The protein component of ribonuclease P from Shouchella clausii presents a mixed chemical problem. Aromatic and aliphatic side chains lie across a sheet and an adjoining helix, close to arginines and lysines. A partner has to accommodate both nonpolar surface, which is favorable to bury, and positive charge, which is costly to take out of water.

Target sequence: MKKEQRIKKNREFSAVFKKGSSMANRQFVLYVLPKEGQDRLRLGLSVSKRVGNAVCRNRIKRLVRAAFHELEGQLRPDCDYVVIARNPARDLSFKEVRSSLEHVMKKAKVLAPLYGNRKKDS

Starting minibinder, 91 residues: DDDDDEDLKSFLEKLEVADDILDDMYDAKSKKEQRKILKKASKELRKILKGMPTKNLSPLLKVAMRKLRKAIKNGEEDKVVAIVSARVQLQ

Backbone model:
């Protein structure tokens, strides 16, 4: 996942929290904000300090970024996403992280097989 | 009551306890049990929201708490969990 796809500014996080829709499951919260004209998704991450120390939290961040990278072709690209890792995410493997994220993404209706290739067809 | 920042800290800590109750919802073996746990968490959240401090809340947190009241009223469990989980990021 490329660095330019990372949401870093507090104003951008606040916009997603204020205006975006939200979904959750046991391990993750997903906020989604549509961004007209955006051709690649952007991702902001937050991990609760209760999940663990900095090593634990950075590991979860890496796994979430890797999952978004693998799923990018199926994700709606004209959205900003914010993921919050909840305490039960602490010890998940990569496959469990990806599966849990897919579950909440389906609830949020942002997964479809064709999203990643639509801009090339236009 | 000497430090309004301590009131905000206490409020966020109460929301954290409610978040722990909501975790039990995902371990429930039926949707009926899930709804019962959500009702328990919602009762606690309503009590917490009645004690919400009037000072030092960010505009984002104020909006989120209004949305939380609506989500509780409407039984929108995923939105309740999402807002409670985001509490620290919302201030």
């Amino acid at each position: 996942m490329k660095k330019e796809q990372r949401i870093k500014k507090n104003r951008e996080f606040s916009a997603v929290f204020k205006k975006g829709s939200s979904m959750a499951n046991r391990q993750f919260v997903l906020y989604v904000l549509p961004k007209e004209g955006q051709d690649r998704l952007r991702l902001g991450l937050s991990v609760s300090k209760r999940v663990g120390n900095a090593v634990c939290r950075n590991r979860i961040k890496r796994l979430v970024r890797a999952a978004f990278h693998e799923l990018e072709g199926q994700l709606r690209p004209d959205c900003d996403y914010v993921v919050i890792a909840r305490n039960p995410a602490r010890d998940l493997s990569f496959k469990e992280v990806r599966s849990s994220l897919e579950h909440v993404m389906k609830k949020a209706k942002v997964l479809a097989p064709l999203y990643g290739n639509r801009k090339k067809d236009s | 009551d000497d430090d309004d920042d301590e009131d905000l800290k206490s409020f966020l800590e109460k929301l954290e306890v409610a978040d722990d109750i909501l975790d039990d919802m995902y371990d429930a073996k039926s949707k009926k049990e899930q709804r019962k746990i959500l009702k328990k968490a919602s009762k606690e959240l309503r009590k917490i929201l009645k004690g919400m401090p009037t000072k030092n809340l960010s505009p984002l947190l104020k909006v989120a708490m209004r949305k939380l009241r609506k989500a509780i009223k409407n039984g929108e469990e995923d939105k309740v969990v999402a807002i409670v989980s985001a509490r620290v990021q919302l201030q």

All structures and binding effects here are computed rather than measured, and may be mistaken.

In the starting model, the binder's helix 1 turns acidic side chains toward target Arg26, Arg50 and Arg86. Helix 3 meets target Phe17 and Lys18, and helix 4 lies across the sheet. Each round makes one or more swaps in the parent sequence, the best design up to that point.

## Round 1: Ser85Glu

Ser85Glu, in helix 4, is predicted to be harmless but no improvement, and is not kept. The serine hydrogen-bonds to target Arg86, whereas glutamate forms a salt bridge with it and also touches target Val29. Binder Asp19 and Asp23 already pair with this arginine, so another carboxylate may have little to add.

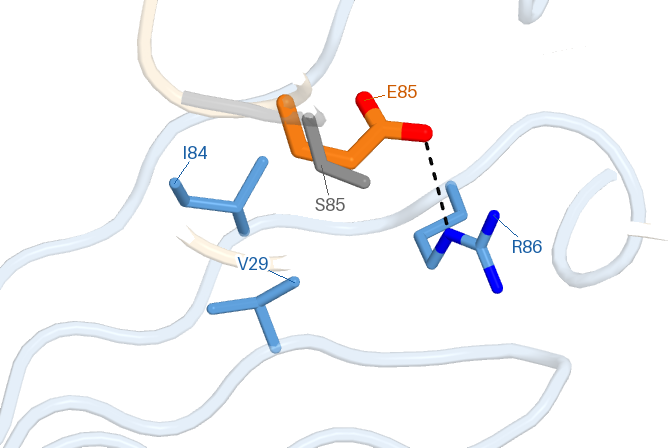
Ser85Glu beside target Val29, Ile84 and Arg86, with the old side chain gray, the new one orange and target residues blue. Each close-up shows one of several predicted models, with close polar atoms joined by dashes; the text counts only contacts that most of the models share.

## Round 2: Asn56Gly, Ala64Phe and Val81Thr

Together, Asn56Gly, Ala64Phe and Val81Thr are favored by the calculation, and all three enter the parent sequence. Phe64, in helix 3, reaches target Phe17, where alanine had no lasting contact. Thr81, in helix 4, lies against target Ala24 and Arg86 as the similarly shaped valine did, and loop position 56 engages the target in neither form. The aromatic contact is the most visible change, but this round cannot assign the gain to any one swap.

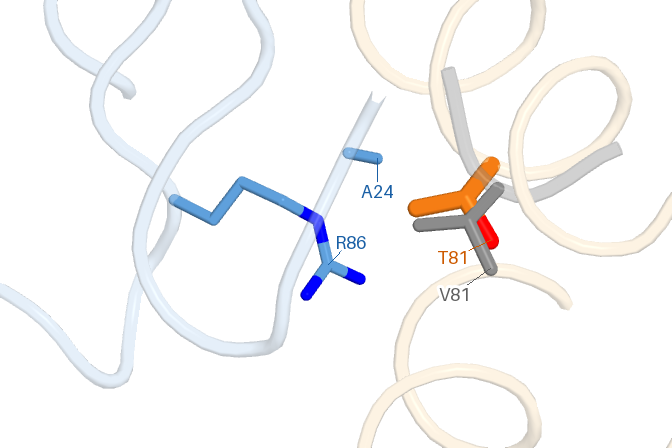
Val81Thr with target Ala24 and Arg86.

## Round 3: Phe64Ile

Phe64Ile ranks about level with the parent sequence, which keeps its phenylalanine. The shorter, branched isoleucine gives up the contact with target Phe17 at no evident cost. This suggests that a ring at binder position 64 is dispensable, and cautions against crediting it with the previous gain.

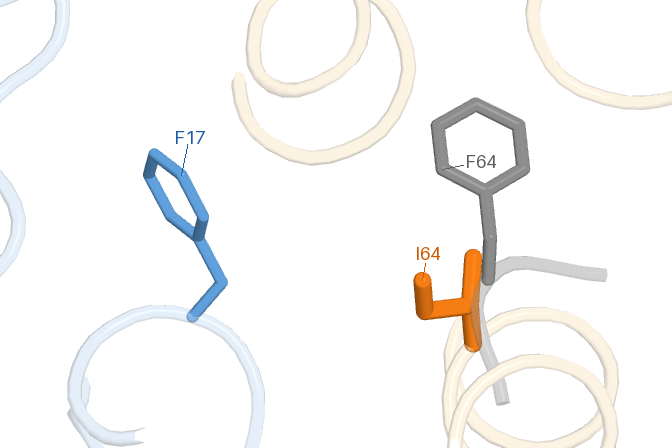
Phe64Ile with target Phe17.

## Round 4: Leu22Asp, Asp78Glu and Gln89Trp

The combination of Leu22Asp, Asp78Glu and Gln89Trp ranks far worse and is discarded. Locally, the contacts look attractive. In helix 4, Trp89 extends from target Phe13 to Phe17, Tyr31, Val82 and Ile84, and Glu78 preserves the salt bridge to target Lys107. In helix 1, Asp22 pairs with target Arg26 and Arg86.

However, binder Asp19 and Asp23 lose their bridges to Arg86, and Asp20 its bridge to target Arg50. The added acid may compete with its neighbors, or the larger side chains may fit poorly; the effects cannot be separated.

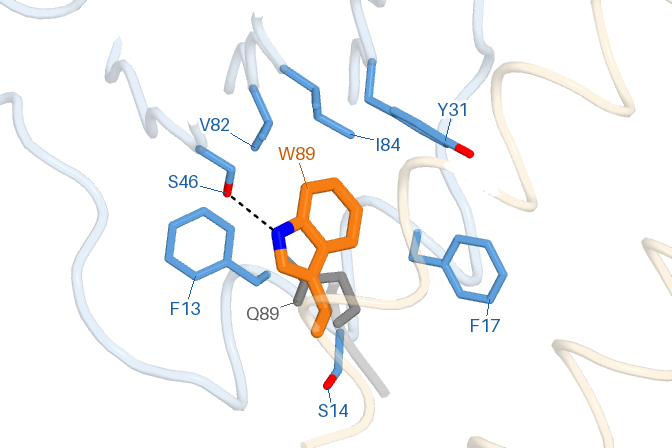
Gln89Trp among target Phe13, Phe17, Tyr31, Ser46, Val82 and Ile84.

## Round 5: Asp23Ser, Ile83Val and Gln89Phe

Asp23Ser, Ile83Val and Gln89Phe are jointly predicted to destabilize the complex severely, so the parent sequence stands. Ser23 cannot maintain the salt bridge to target Arg86, and Val83 loses a marginal contact with target Tyr31. Phe89 meets target Phe13, Phe17 and Tyr31, but the whole binder shifts, and its Asp27 parts from target Arg26. With the pose altered, no single swap can be blamed.

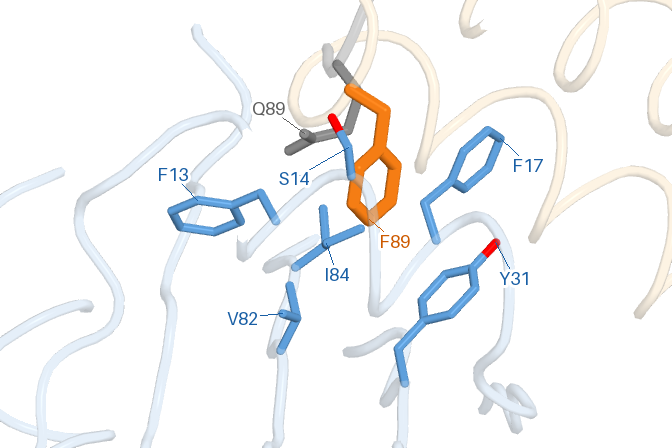
Gln89Phe with target Phe13, Phe17, Tyr31, Val82 and Ile84.

## Round 6: Asp20Trp

Asp20Trp, in helix 1, is neutral in silico and is not carried forward. A salt bridge to target Arg50 gives way to an indole lying against the same residue. Aromatic rings can associate favorably with arginine, so one interaction may replace the other, or the original bridge may simply contribute little.

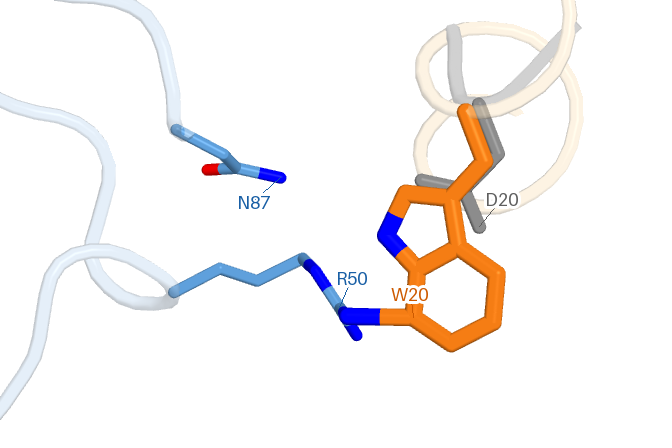
Asp20Trp near target Arg50 and Asn87.

## Round 7: Gln89Phe

On its own, Gln89Phe outperforms the parent sequence in silico and is adopted. Glutamine touched only target Phe13, while phenylalanine also reaches Phe17 and Ile84. The likely benefit is that a nonpolar ring covers this hydrophobic patch better than an amide, which needs polar partners. The loss in round 5 therefore appears to arise from the accompanying swaps, or from their combination with this one.

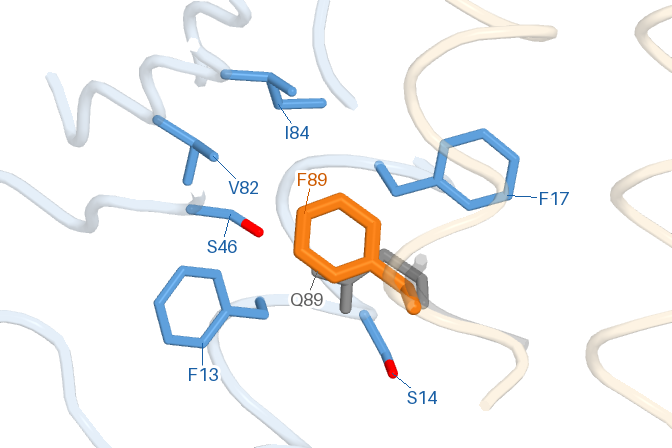
Gln89Phe with target Phe13, Phe17, Ser46, Val82 and Ile84.

## Round 8: Leu60Ile, Ile83Val and Ser85Met

Leu60Ile, Ile83Val and Ser85Met are strongly disfavored by the calculation as a set, and are dropped. In the parent sequence, Leu60 rests on target Phe17, Ile83 grazes target Tyr31, and Ser85 sits against target Val29 and Ile84. The variant cannot be placed reliably, so its contacts offer no explanation. Methionine may crowd the sheet, although the long glutamate was tolerated there earlier. Ile83Val has now appeared in two poor combinations, but never alone.

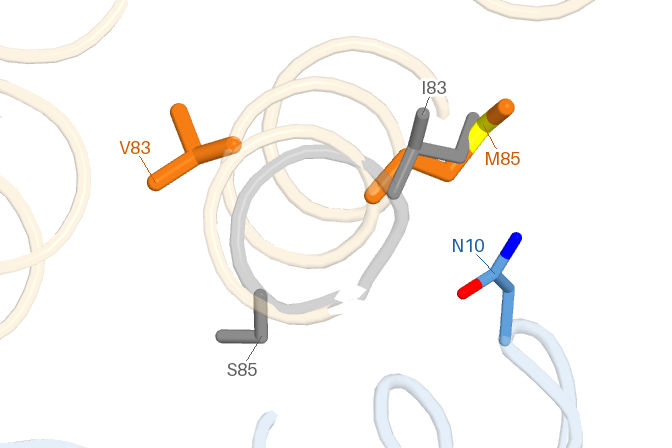
Ser85Met and Ile83Val with target Asn10, the old binder superimposed on the new pose.

## Round 9: Ala82Met

Ala82Met, in helix 4, is predicted to be very harmful, and alanine stays. The alanine fits against target Val29 and Tyr31, with its backbone hydrogen-bonded to the tyrosine. Methionine keeps Val29 but loses Tyr31, extending instead toward target Ser22, Met23 and Ala24. Binder Asp19 and Asp23 also lose their salt bridges to target Arg86. A small side chain probably lets the helix sit close to the sheet, so extra bulk here disturbs even helix 1.

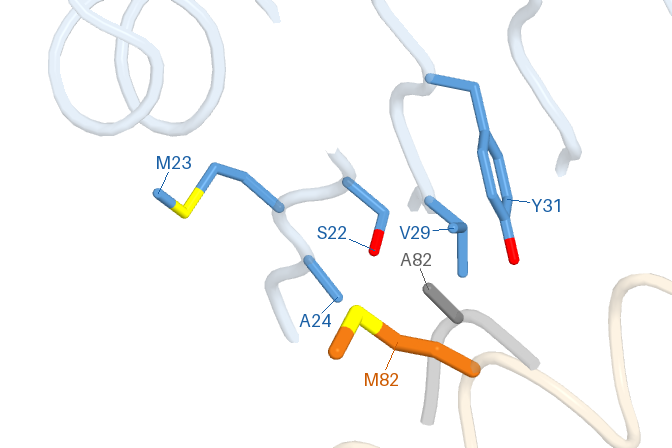
Ala82Met against target Ser22, Met23, Ala24, Val29 and Tyr31.

## Round 10: Lys67Phe

Lys67Phe, in helix 3, leaves the ranking essentially unchanged and is not retained. Both side chains contact target Phe17 and Lys18, but only lysine donates a hydrogen bond to the Lys18 backbone. Either that bond is worth little, or removing a positive charge beside a basic target offsets its loss.

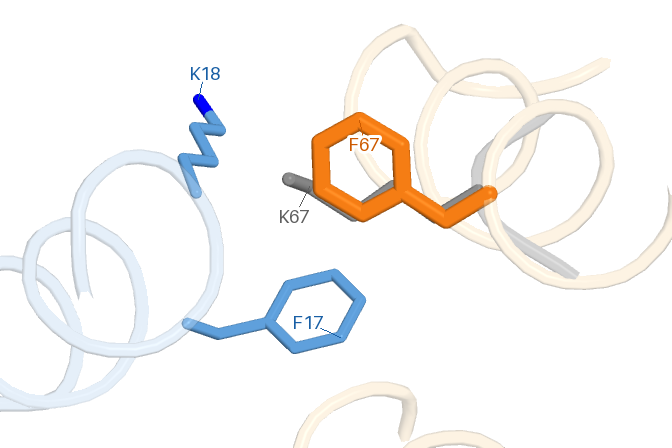
Lys67Phe beside target Phe17 and Lys18.

## Round 11: Tyr26Asn, Thr54Ile and Lys70Glu

With Tyr26Asn, Thr54Ile and Lys70Glu, the design underperforms badly in silico and is set aside. Binder Tyr26, in helix 1, spans target Ala24, Asn25 and Arg26. The smaller asparagine retains only Arg26, though with a backbone hydrogen bond. Binder positions 54 and 70 make no persistent contact before or after. Loss of the broad ring is thus the most direct explanation, but the other swaps could act through the binder's own fold.

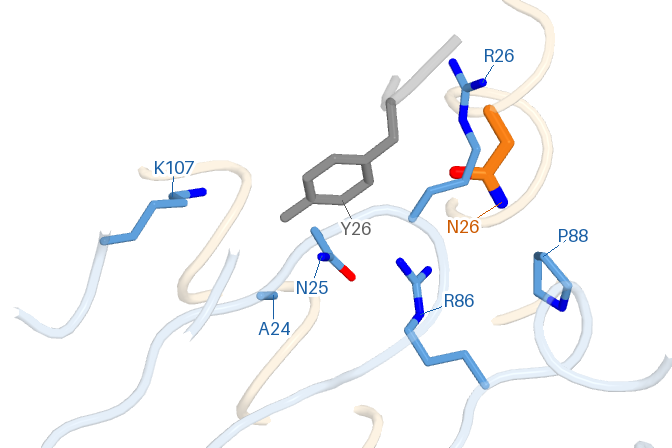
Tyr26Asn with target Ala24, Asn25, Arg26 and nearby Arg86.

## Round 12: Asp23Thr

Asp23Thr, in helix 1, ranks slightly better and joins the parent sequence. Aspartate formed a salt bridge with target Arg86 and touched Pro88. Threonine instead hydrogen-bonds to Arg86 and leans against target Arg26. Its hydroxyl and methyl groups may supply polar and nonpolar contact at a lower cost in desolvation. Serine, tried only in combination in round 5, lacks the methyl and scarcely reached either arginine.

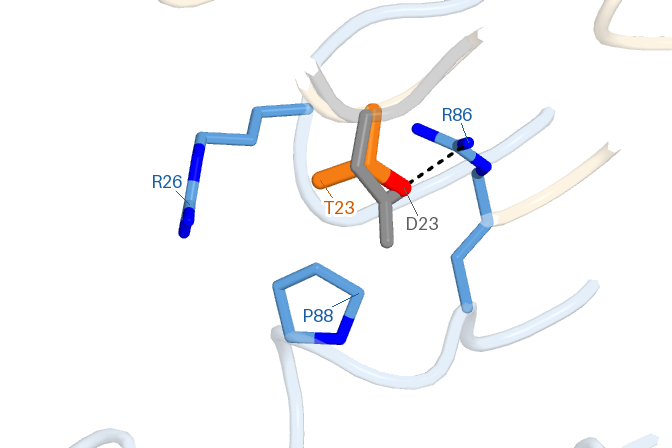
Asp23Thr with target Arg26, Arg86 and Pro88.

## Round 13: Asp3Glu

Asp3Glu makes no appreciable difference to the prediction, and the parent sequence is unchanged. The position lies near the start of helix 1, where neither acid holds a contact with the target. Little effect is expected from a swap that preserves charge outside the interface.

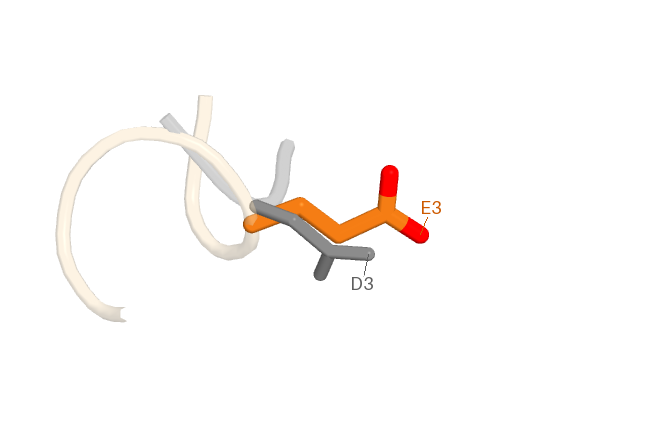
Asp3Glu, with no target residue near enough to be drawn.

## Round 14: Phe89Tyr

Phe89Tyr is predicted to be harmless, though without benefit, so phenylalanine remains. In the current parent sequence the ring contacts target Phe13, Val82 and Ile84. Tyrosine keeps these and adds a hydrogen bond to target Ser46. That bond may only repay the cost of taking the hydroxyl out of water, which would leave the shared ring as the useful feature.

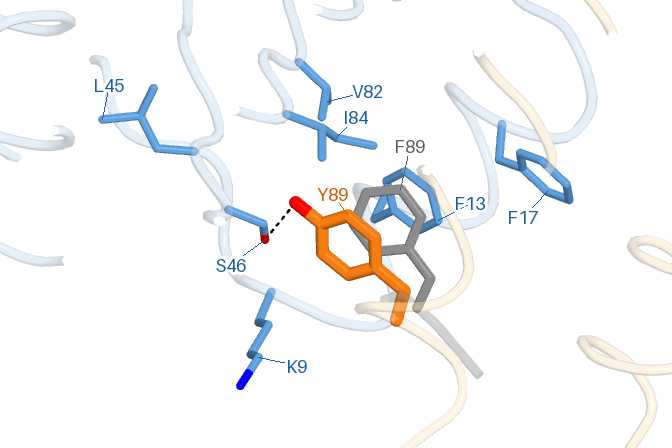
Phe89Tyr among target Phe13, Phe17, Ser46, Val82 and Ile84.

## Round 15: Asp7Ala, Glu16Asp and Ser85Gly

Asp7Ala, Glu16Asp and Ser85Gly together perform on a par with the parent sequence in silico, and none is kept. Binder position 7 stays out of the interface. Asp16, though shorter than glutamate, preserves the salt bridge to target Arg50 and adds a backbone hydrogen bond to it. Gly85 only brushes target Val29 and Ile84, against which serine rested. Unless opposing effects cancel, neither the length of the acid nor the serine side chain is critical.

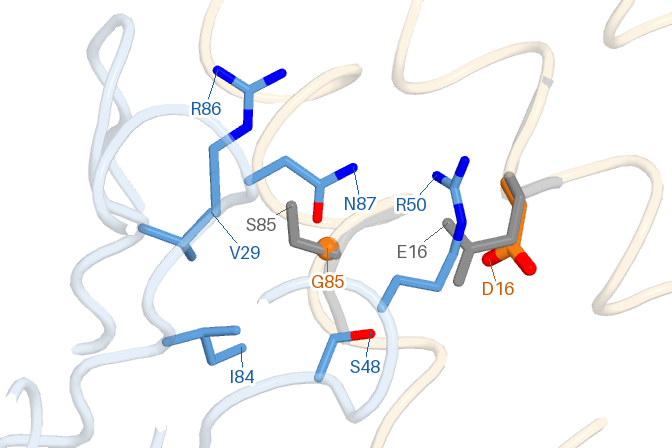
Glu16Asp and Ser85Gly with target Val29, Arg50, Ile84 and Arg86.

## Round 16: Glu16Tyr, Tyr26Glu and Asp78Leu

Glu16Tyr, Tyr26Glu and Asp78Leu rank far worse as a group and are rejected. The swaps remove the acids that pair with target Arg50 and Lys107, along with the ring that covers target Ala24 through Arg26. Leucine also cannot reproduce the hydrogen bond from binder Asp78 to the Ala24 backbone. No trustworthy arrangement of the complex emerges, plausibly because several anchors disappear at once.

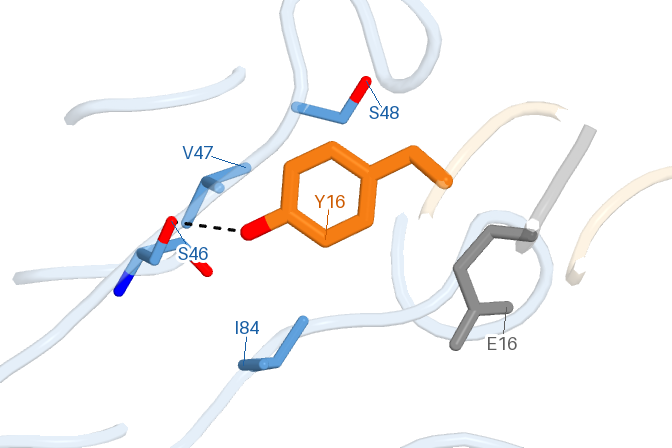
Glu16Tyr with target Ser46, Val47, Ser48 and Ile84, the old binder overlaid on the new pose.

## Round 17: Asp20Asn, Tyr26Met and Ser85Tyr

The set Asp20Asn, Tyr26Met and Ser85Tyr is heavily disfavored by the calculation, and the parent sequence is retained. The variant's position is uncertain, so only the old contacts give clues. Binder Asp20 merely skims target Asn87 and has already tolerated tryptophan. Likelier causes are the loss of the Tyr26 ring, or a bulky Tyr85 where serine fitted against target Val29 and Ile84, but neither is tested alone.

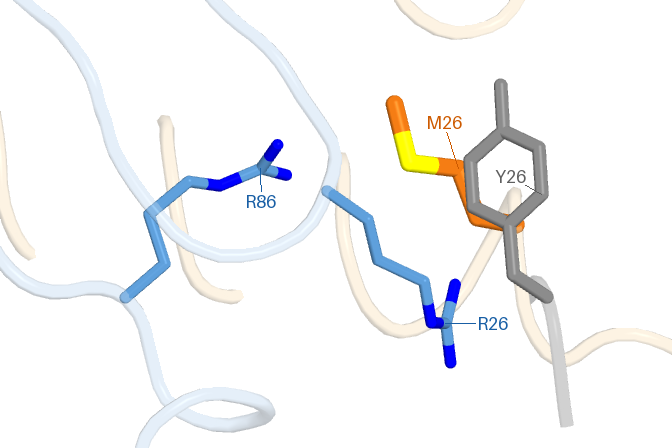
Tyr26Met with target Arg26 and Arg86, the old binder superimposed on the new pose.

## What the target asks of a binder

The best design is the one from round 12, which ranks far better than the start and carries Asp23Thr, Asn56Gly, Ala64Phe, Val81Thr and Gln89Phe. Its interface is predicted with confidence.

Final sequence: DDDDDEDLKSFLEKLEVADDILTDMYDAKSKKEQRKILKKASKELRKILKGMPTKGLSPLLKVFMRKLRKAIKNGEEDKVTAIVSARVFLQ

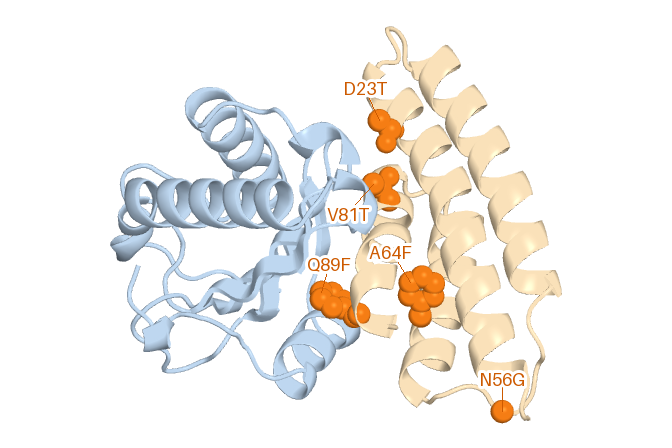
The final complex, with the target pale blue, the binder pale orange and side chains that differ from the start as orange spheres.

The predictions favor a helix 4 that fits closely over the target's sheet. Binder position 89 is best served by phenylalanine or tyrosine, covering target Phe13, Val82 and Ile84. At position 82, small alanine is much preferred to methionine against target Val29 and Tyr31. Position 85 accepts serine, glutamate and apparently glycine, while methionine and tyrosine occur only in poorly ranked combinations. Gly56, Phe64 and Thr81 help as a set, although isoleucine serves equally at 64.

Around this core, the favored models place acids at binder positions 16, 19, 27 and 78, facing target Arg50, Arg86, Arg26 and Lys107 respectively, and slightly prefer threonine to aspartate at 23. Binder Tyr26 appears worth preserving: every design that replaces it ranks far worse, though each carries other swaps too. Positions 20 and 67 are more permissive.

The predictions argue against adding bulk at position 82, removing several peripheral anchors together, or assuming that another salt bridge or hydrogen bond must help. They favor an aromatic ring on the hydrophobic patch, a close approach to the sheet, and acidic or hydrogen-bonding partners for the surrounding basic residues.